# Reading a nanobody's interface with a CheY-like receiver domain

The target is a CheY-like response regulator receiver domain from Anaeromyxobacter: MDAPAPHRILVVDDNEILRTLLAQALESGGYVALAADSAESALDVARFDPPDLCVVDEVMPGMRGSDLIRVFRASPDPRLRTMPIIGLSGVAGADRALLEAGADVAIRKPFAEGPLLELVGRWLARVPGPTLVHG

The starting binder is a nanobody (VHH): QWQLVESGGGLVQAGGSLRLSCTASGFTVSSFLMAWYRQTAGNEREWVAFIISDGYTVYAKSVKGRFTISRDNAKNTVYLQMNSLKPEDTAVYYCATIARAPGTSPWNMYWGQGTPVTVSS

Folding the sequences together gives this model.
């Protein structure tokens, strides 16, 4: 019996080092990582190849993560409209902006690989815990 | 009641220009993310351009450098200036905003009626 195809996770962060580390962590957890360095690229990637889950940083030049989340939540494509979204927060107030825009959970940077992979697995299974702001 | 009314569509030759207008009523365009989407026959609507509340603009790769989204707050109107038009730009163009009712979960896209654009080769 063939194993199911691995889940595809979109990582959106303008910081190249963090984006690479997140992608490596997700791949070590058995996921396929799709990477975008901006909200514009994330919109293009998601339209062409809709992901199963998105991890998005709030603070990016131009369109912020919370703006991108609002676009996803309003998308005519139900795969994008309902997909789990994990927000990354590095500054005061960013977690509120992410959650208000429709992120399912916001986590504070810096974070460890293990807790990230646990959140990803939980949200892909659609068995959400309480909304967390985690440092 | 929120309404969006598009105008300015029509038939134009390849290489030509059109300006689409979207006049809003019931809300202030500068307070919300405003968007242009387009739809070709048999396909889902696709994004073309956004202008966010602070005035930053975002464009789809296929239109960047040719299309400009802007707004005139005094007229409560958003524009899409379309230059160097190609036959591939033939679509119905929709103005939209993203909002939710206070205290509810889903963000929704609110659409105008659409304005058709045909670009002949």
């Amino acid at each position: 019996m063939d194993a199911p195809a691995p889940h595809r996770i979109l990582v959106v962060d303008d910081n190249e080092i963090l984006r690479t580390l997140l992608a490596q962590a997700l791949e070590s957890g058995g996921y396929v990582a799709l990477a975008a360095d901006s909200a514009e690229s994330a919109l293009d990637v998601a339209r062409f190849d809709p992901p199963d889950l998105c991890v998005v940083d709030e603070v990016m030049p131009g369109m912020r993560g919370s703006d991108l989340i609002r676009v996803f939540r309003a998308s005519p494509d139900p795969r994008l409209r309902t997909m789990p979204i994990i927000g990354l927060s590095g500054v005061a107030g960013a977690d509120r902006a992410l959650l208000e825009a429709g992120a399912d959970v916001a986590i504070r940077k810096p974070f460890a690989e293990g807790p990230l992979l646990e959140l990803v697995g939980r949200w892909l299974a659609r068995v959400p815990g309480p909304t967390l702001v985690h440092g | 009641q929120w309404q969006l009314v598009e105008s300015g569509g029509g038939l134009v030759q390849a290489g030509g220009s059109l300006r689409l207008s979207c006049t809003a009523s019931g809300f202030t365009v500068s307070s919300f993310l405003m968007a242009w989407y387009r739809q070709t026959a048999g396909n889902e609507r696709e994004w073309v351009a956004f202008i966010i509340s602070d005035g930053y603009t975002v464009y789809a790769k296929s239109v960047k450098g040719r299309f400009t989204i802007s707004r005139d707050n005094a007229k409560n109107t958003v524009y899409l200036q379309m230059n160097s038009l190609k036959p591939e730009d033939t679509a119905v163009y929709y103005c939209a905003t993203i909002a939710r009712a206070p205290g509810t979960s889903p963000w929704n896209m609110y659409w105008g009626q659409g304005t058709p654009v045909t670009v002949s080769s």

The target site combines helical residues, including E40, L43, D67, R70, V71 and A74, with loop residues such as G62, M63 and P76. At the start, the binder's CDR2 lies against target E40, L43, G62, M63 and V71, while CDR3 covers the helix bearing R70 and A74 and reaches target E100 and A101. Framework aromatics rest on target L43 and P76.

Residues are numbered sequentially along each chain, not by an antibody scheme. All structures and outcomes here are inferred from a model's predictions rather than measured.

## 1. R100K/P106E

Problem: In CDR3, binder R100 becomes lysine and P106 becomes glutamate. How does this candidate compare with the start?

Solution: Predicted binding is stronger, and both substitutions are kept. Binder R100 hydrogen-bonds to the backbone of target E100, whereas lysine only grazes that residue, and binder W107 now bonds to that backbone instead. Position 106 has no lasting target contact before or after. The loop may settle more favorably around W107, though neither substitution can be credited alone.

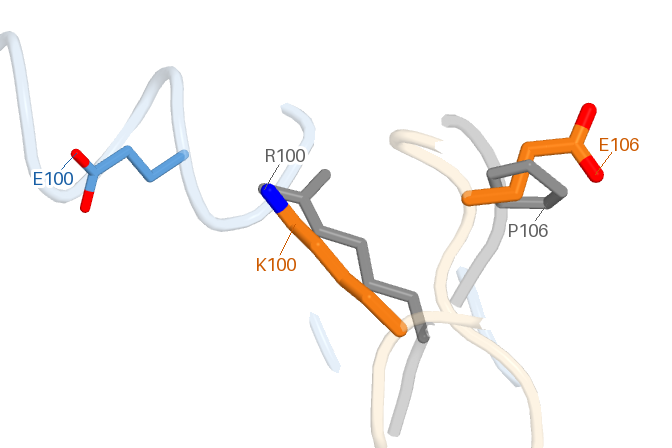
R100K/P106E beside target E100, with old side chains gray, new ones orange and target residues blue. The close-ups each come from a single predicted structure, whose polar contacts are dashed; the description keeps to bonds found in a majority of the models.

## 2. V58Y/M109V

Problem: What follows when binder V58 grows to tyrosine and M109 shortens to valine?

Solution: The candidate ranks far below the best design so far. V58 sits against target E40 and M63, and M109 against target A74. The model cannot place the variant reliably, so its new contacts are unknown. Tyrosine might crowd its patch, or valine might fall short of A74.

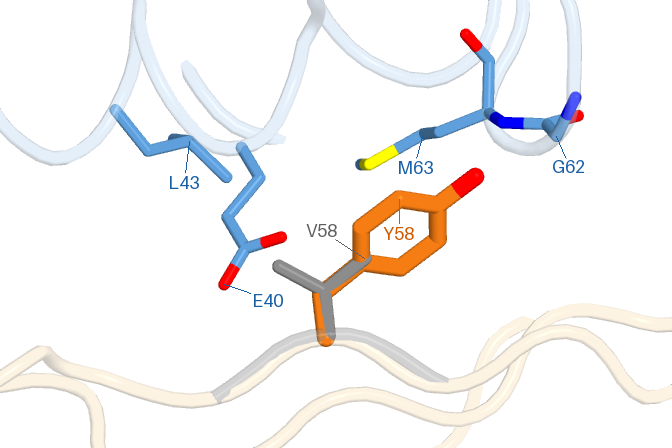
V58Y laid onto the earlier design's pose, with target E40, L43, G62 and M63.

## 3. W107F/M109V

Problem: Suppose M109V is paired with phenylalanine in place of binder W107. What changes?

Solution: By the model, this candidate is much less likely to bind. W107 lies against target R70, R73 and A101 and hydrogen-bonds to the backbone of E100 and A101. Phenylalanine is aromatic but has no side-chain donor for those bonds. That is a plausible cost, but the variant's pose is uncertain and M109V could also be responsible.

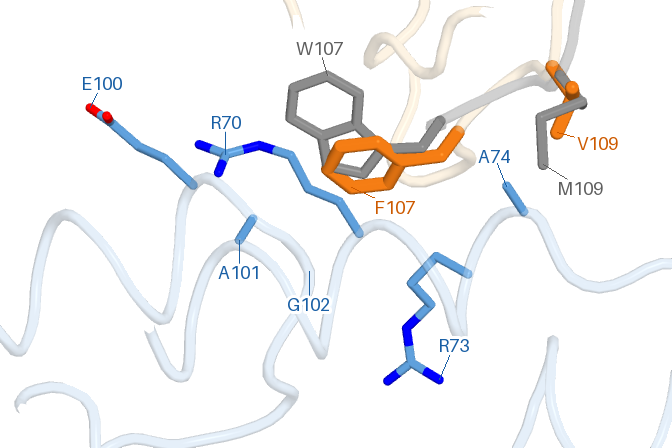
W107F/M109V among target R70, R73, A74, E100 and A101.

## 4. F50L/W107E

Problem: Binder F50 becomes leucine, and W107 becomes a glutamate near the target's arginines. How does the exchange fare?

Solution: The calculation strongly disfavors it and finds no dependable pose. F50 covers target L43 and V71, a hydrophobic pair that leucine may span less well. Glutamate could in principle attract target R70 or R73, but it gives up tryptophan's broad face and hydrogen-bond donor. Either loss could matter.

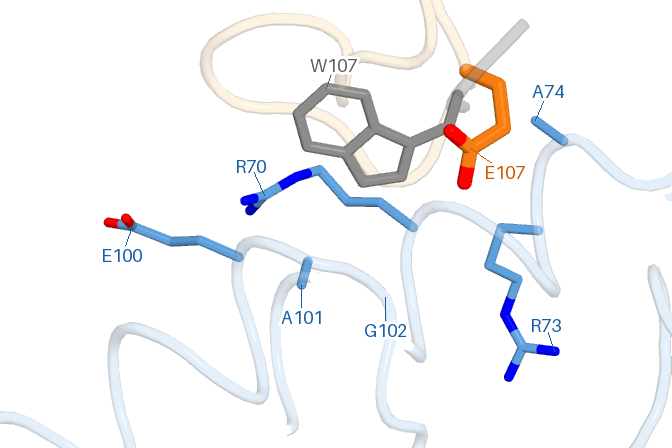
W107E with target R70, R73, A74, E100 and A101.

## 5. I52N/W107Y

Problem: What do asparagine at binder position 52 and tyrosine at 107 do together?

Solution: Predicted binding is far weaker, with no trustworthy arrangement of the complex. I52 rests against target D67, and asparagine would replace that nonpolar surface with an amide. Tyrosine can donate a hydrogen bond, but from a different position than tryptophan's ring NH, so it may miss the target backbone. The two effects cannot be separated.

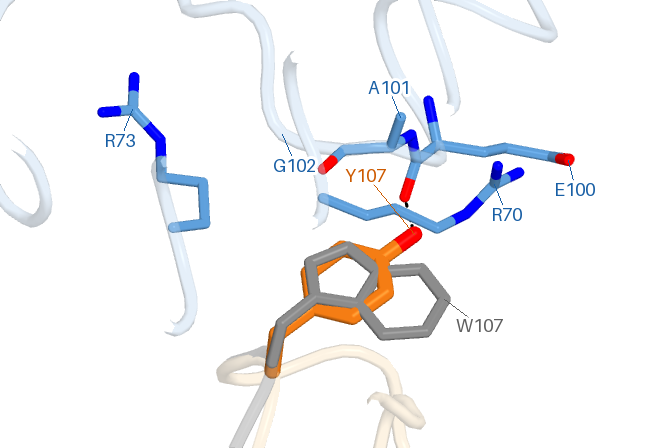
W107Y near target R70, R73, E100, A101 and G102.

## 6. V58E/Y59N

Problem: Two neighbors in the binder's CDR2 change, V58 to glutamate and Y59 to asparagine. Is this expected to help or hurt?

Solution: It is expected to hurt badly. V58 contacts target E40 and M63, while Y59 only brushes E40. The variant has no reliable pose, but in the old arrangement glutamate would bring a negative charge beside E40, which suggests repulsion. Y59N may contribute too.

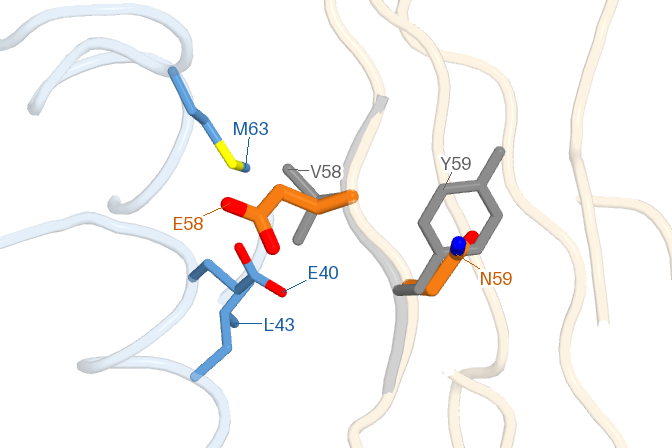
V58E/Y59N laid onto the earlier design's pose, with target E40, L43 and M63.

## 7. I52H

Problem: How does histidine fare in place of binder I52, with nothing else changed?

Solution: It ranks far lower, and here a single substitution is responsible. Isoleucine leans on target D67, whereas with histidine the model no longer settles on a binding mode. A polar ring might seem a good partner for aspartate, but the position appears to prefer a branched aliphatic shape.

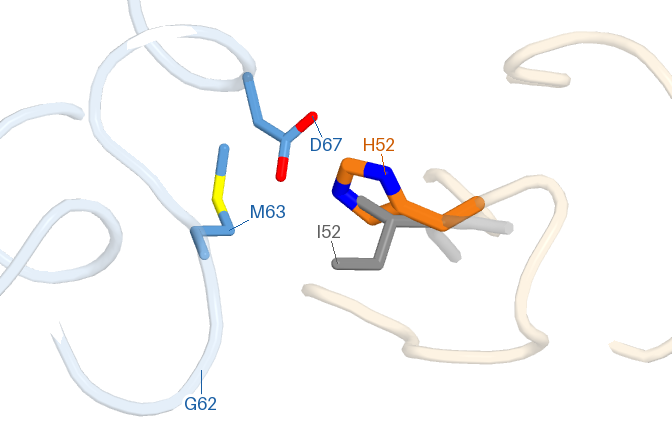
I52H beside target G62, M63 and D67.

## 8. V58E

Problem: What happens when V58E is made alone, leaving binder Y59 in place?

Solution: Predicted binding again weakens sharply, so V58E needs no help from Y59N to have that effect. The pose is uncertain, but a carboxylate probably suits neither of valine's target neighbors, acidic E40 or hydrophobic M63. The best design so far still carries only R100K/P106E.

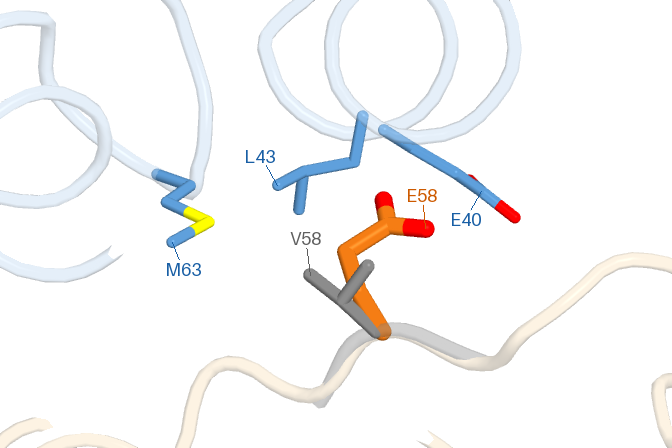
V58E laid onto the earlier design's pose, with target E40, L43 and M63.

## 9. W107H/N108V

Problem: Binder W107 becomes histidine and N108 becomes valine. Where does this candidate rank?

Solution: It ranks higher and becomes the best design so far. Histidine keeps the packing against target R70 and A101 and the bond to the backbone of E100, but loses the R73 contact and the bond to A101. Like tryptophan, it offers a ring NH, which may be why it is tolerated. Position 108 only skims target A74 either way, so the contacts do not explain the gain.

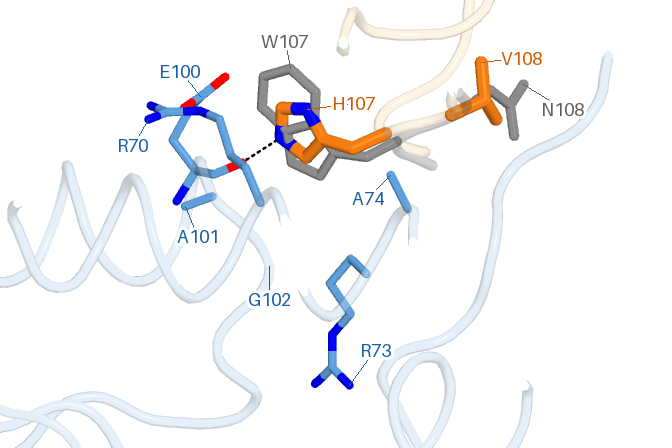
W107H/N108V among target R70, R73, A74, E100 and A101.

## 10. V58I

Problem: Isoleucine adds one carbon to binder V58. Does the model notice?

Solution: The calculation favors the substitution, and it is carried forward. I58 touches the same target residues as valine, E40 and M63. It probably fills the space more snugly while staying branched and uncharged, without the bulk of tyrosine.

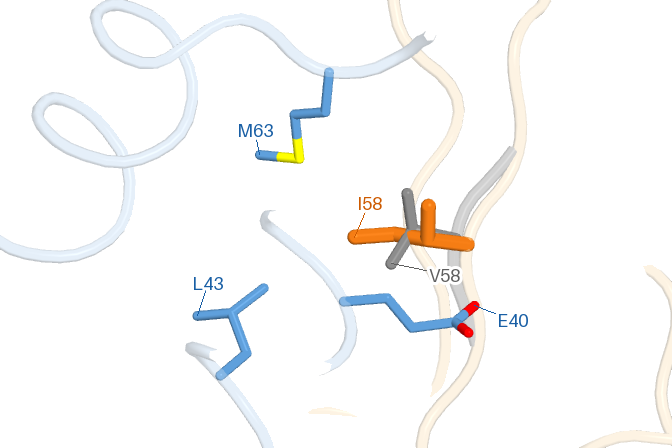
V58I with target E40, L43 and M63.

## 11. F50V/H107W

Problem: What if binder F50 becomes valine while position 107 returns to tryptophan?

Solution: The candidate is far less likely to bind, by the model, and cannot be placed with confidence. Beforehand, F50 spans target L43 and V71, and H107 engages target R70, E100 and A101. Since earlier designs accommodate tryptophan, suspicion falls on the loss of the ring at 50, though F50V is not tested alone.

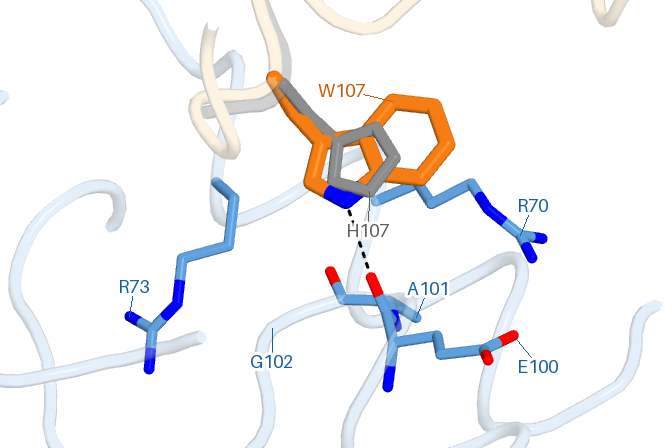
H107W near target R70, R73, E100, A101 and G102.

## 12. I98L/V108L

Problem: Binder I98 and V108, both in CDR3, become leucine. What is the effect?

Solution: Predicted binding is much weaker, and no convincing pose emerges. I98 nestles against target R70, V71 and A74, whereas V108 hardly reaches A74. Leucine keeps both positions hydrophobic but moves the branch point outward, so shape is the likely issue. The more closely packed I98 is the stronger suspect, without proof.

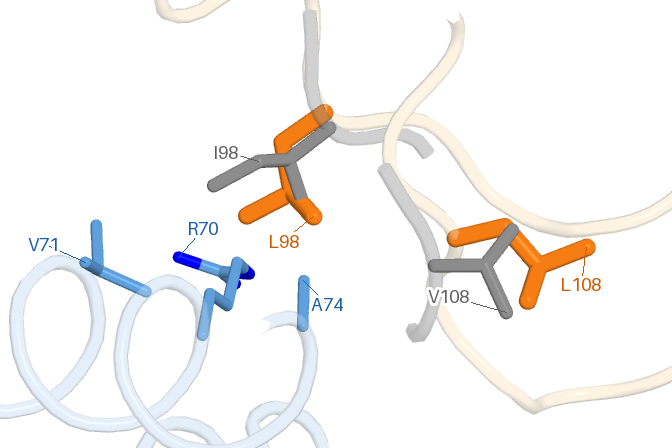
I98L/V108L beside target R70, V71 and A74.

## 13. L33Q/I52V

Problem: How does the binder respond to glutamine at CDR1 position 33 and valine at 52?

Solution: The pair is heavily disfavored by the calculation, and the pose becomes uncertain. In the best design so far, L33 lightly touches target M63 and V71, and I52 now only grazes target G62, M63 and D67. Such faint contacts do not readily explain so large a drop. These residues may also support the binder's own hydrophobic face.

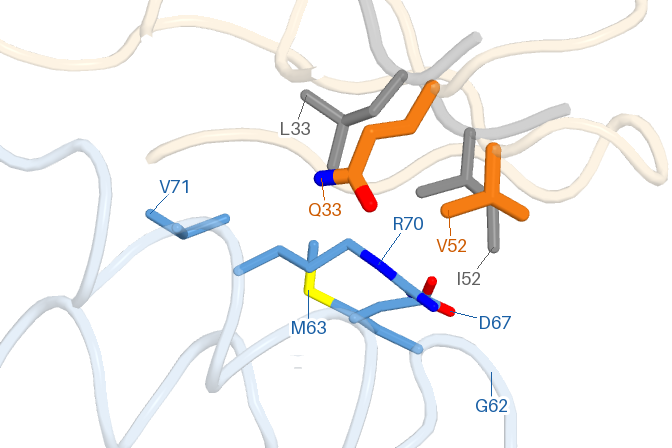
L33Q/I52V with target G62, M63, D67, R70 and V71.

## 14. L33I/H107W

Problem: Now H107W comes with isoleucine in place of binder L33. Which way does the ranking go?

Solution: The candidate ranks higher, and both substitutions are kept. I33 packs against target D67, where leucine makes only glancing contacts with M63 and V71. W107 retains histidine's contacts and restores the hydrogen bond to the backbone of target A101. Either could supply the gain, and the result strengthens the case against F50V in candidate 11.

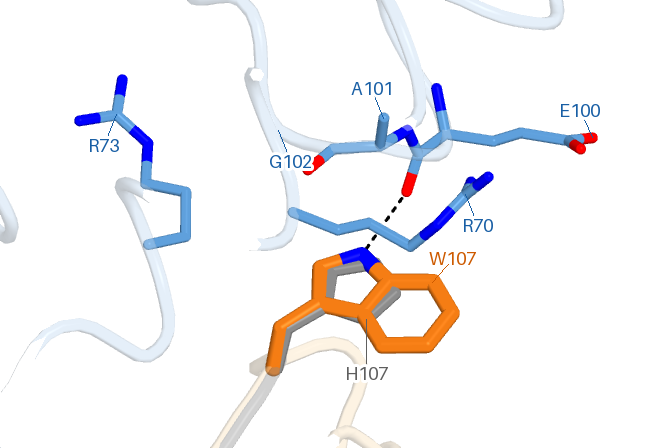
H107W among target R70, R73, E100, A101 and G102.

## 15. F32D

Problem: Binder F32, in CDR1, becomes aspartate. What does the added charge do?

Solution: Predicted binding is about the same, and the substitution is not kept. F32 has no consistent target contact, while aspartate forms a salt bridge with target R70. The cost of stripping water from the two charges may cancel their attraction.

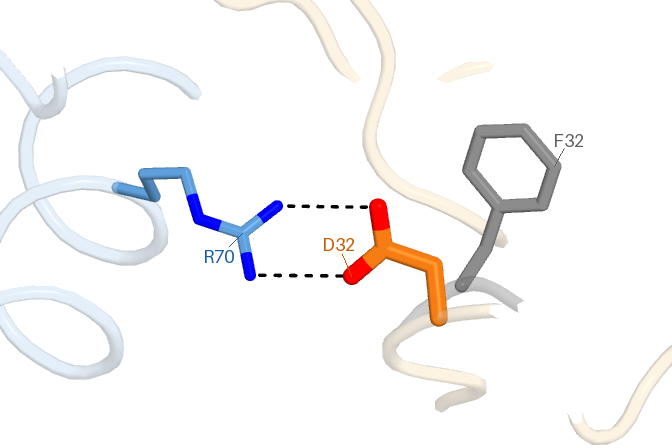
F32D beside target R70.

## 16. V108F

Problem: What comes of enlarging binder V108 to phenylalanine?

Solution: The ranking is essentially unchanged, so valine stays. Both side chains merely brush target A74, which suggests that the extra bulk finds little to pack against.

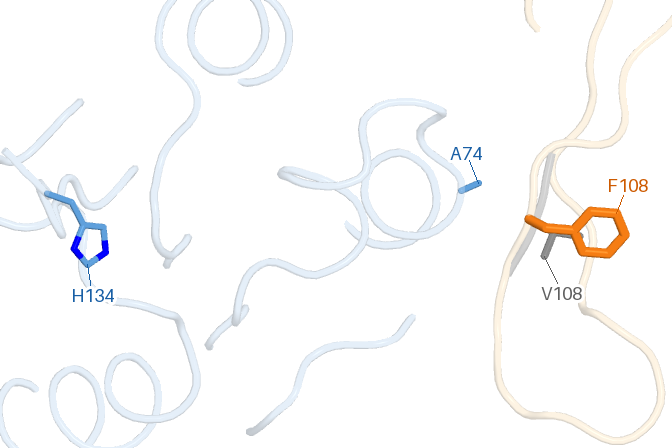
V108F with target A74 and H134.

## The overall best design

Candidate 14 is the best of the series and ranks far above the start. It carries L33I/V58I/R100K/P106E/N108V, and the model is confident in its interface.

Its sequence is: QWQLVESGGGLVQAGGSLRLSCTASGFTVSSFIMAWYRQTAGNEREWVAFIISDGYTIYAKSVKGRFTISRDNAKNTVYLQMNSLKPEDTAVYYCATIAKAPGTSEWVMYWGQGTPVTVSS

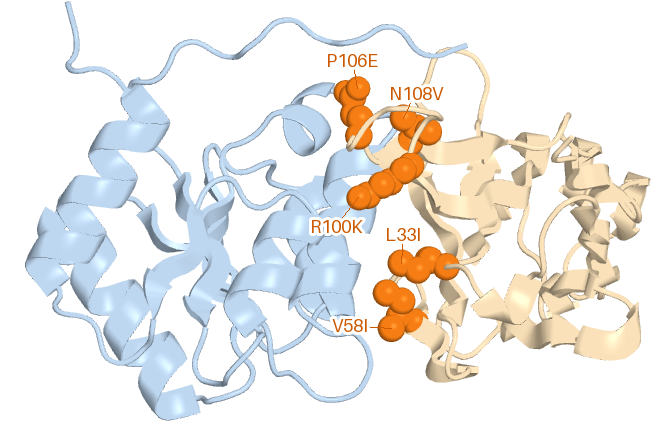
The whole final complex, with the target pale blue, the binder pale orange and side chains that differ from the start as orange spheres.

## What this target wants from a binder

The predictions favor a closely fitted, largely hydrophobic face. Binder isoleucines supply much of it: I33 on target D67, I52 on M63, I58 on E40 and M63, and I98 on R70, V71 and A74. Binder F50 spans target L43 and V71. At binder position 107, the favored designs have tryptophan or histidine, rings that can lie against target R70 and A101 while donating a hydrogen bond to the target backbone.

Around this center, binder W47 meets target L43, Y56 meets G62 and M63, M109 meets A74, and Y37 and W111 meet P76. Binder E46 and K64 form salt bridges with target R47 and E40, respectively. None of these positions is varied alone, so their preferences remain open.

The predictions argue most directly against glutamate at binder position 58 and histidine at 52. Paired substitutions also counsel against shrinking F50 or M109, reshaping I98, making position 33 polar, placing tyrosine at 58 or losing the ring NH at 107. An added salt bridge from position 32 or a ring at 108 brings no clear predicted benefit.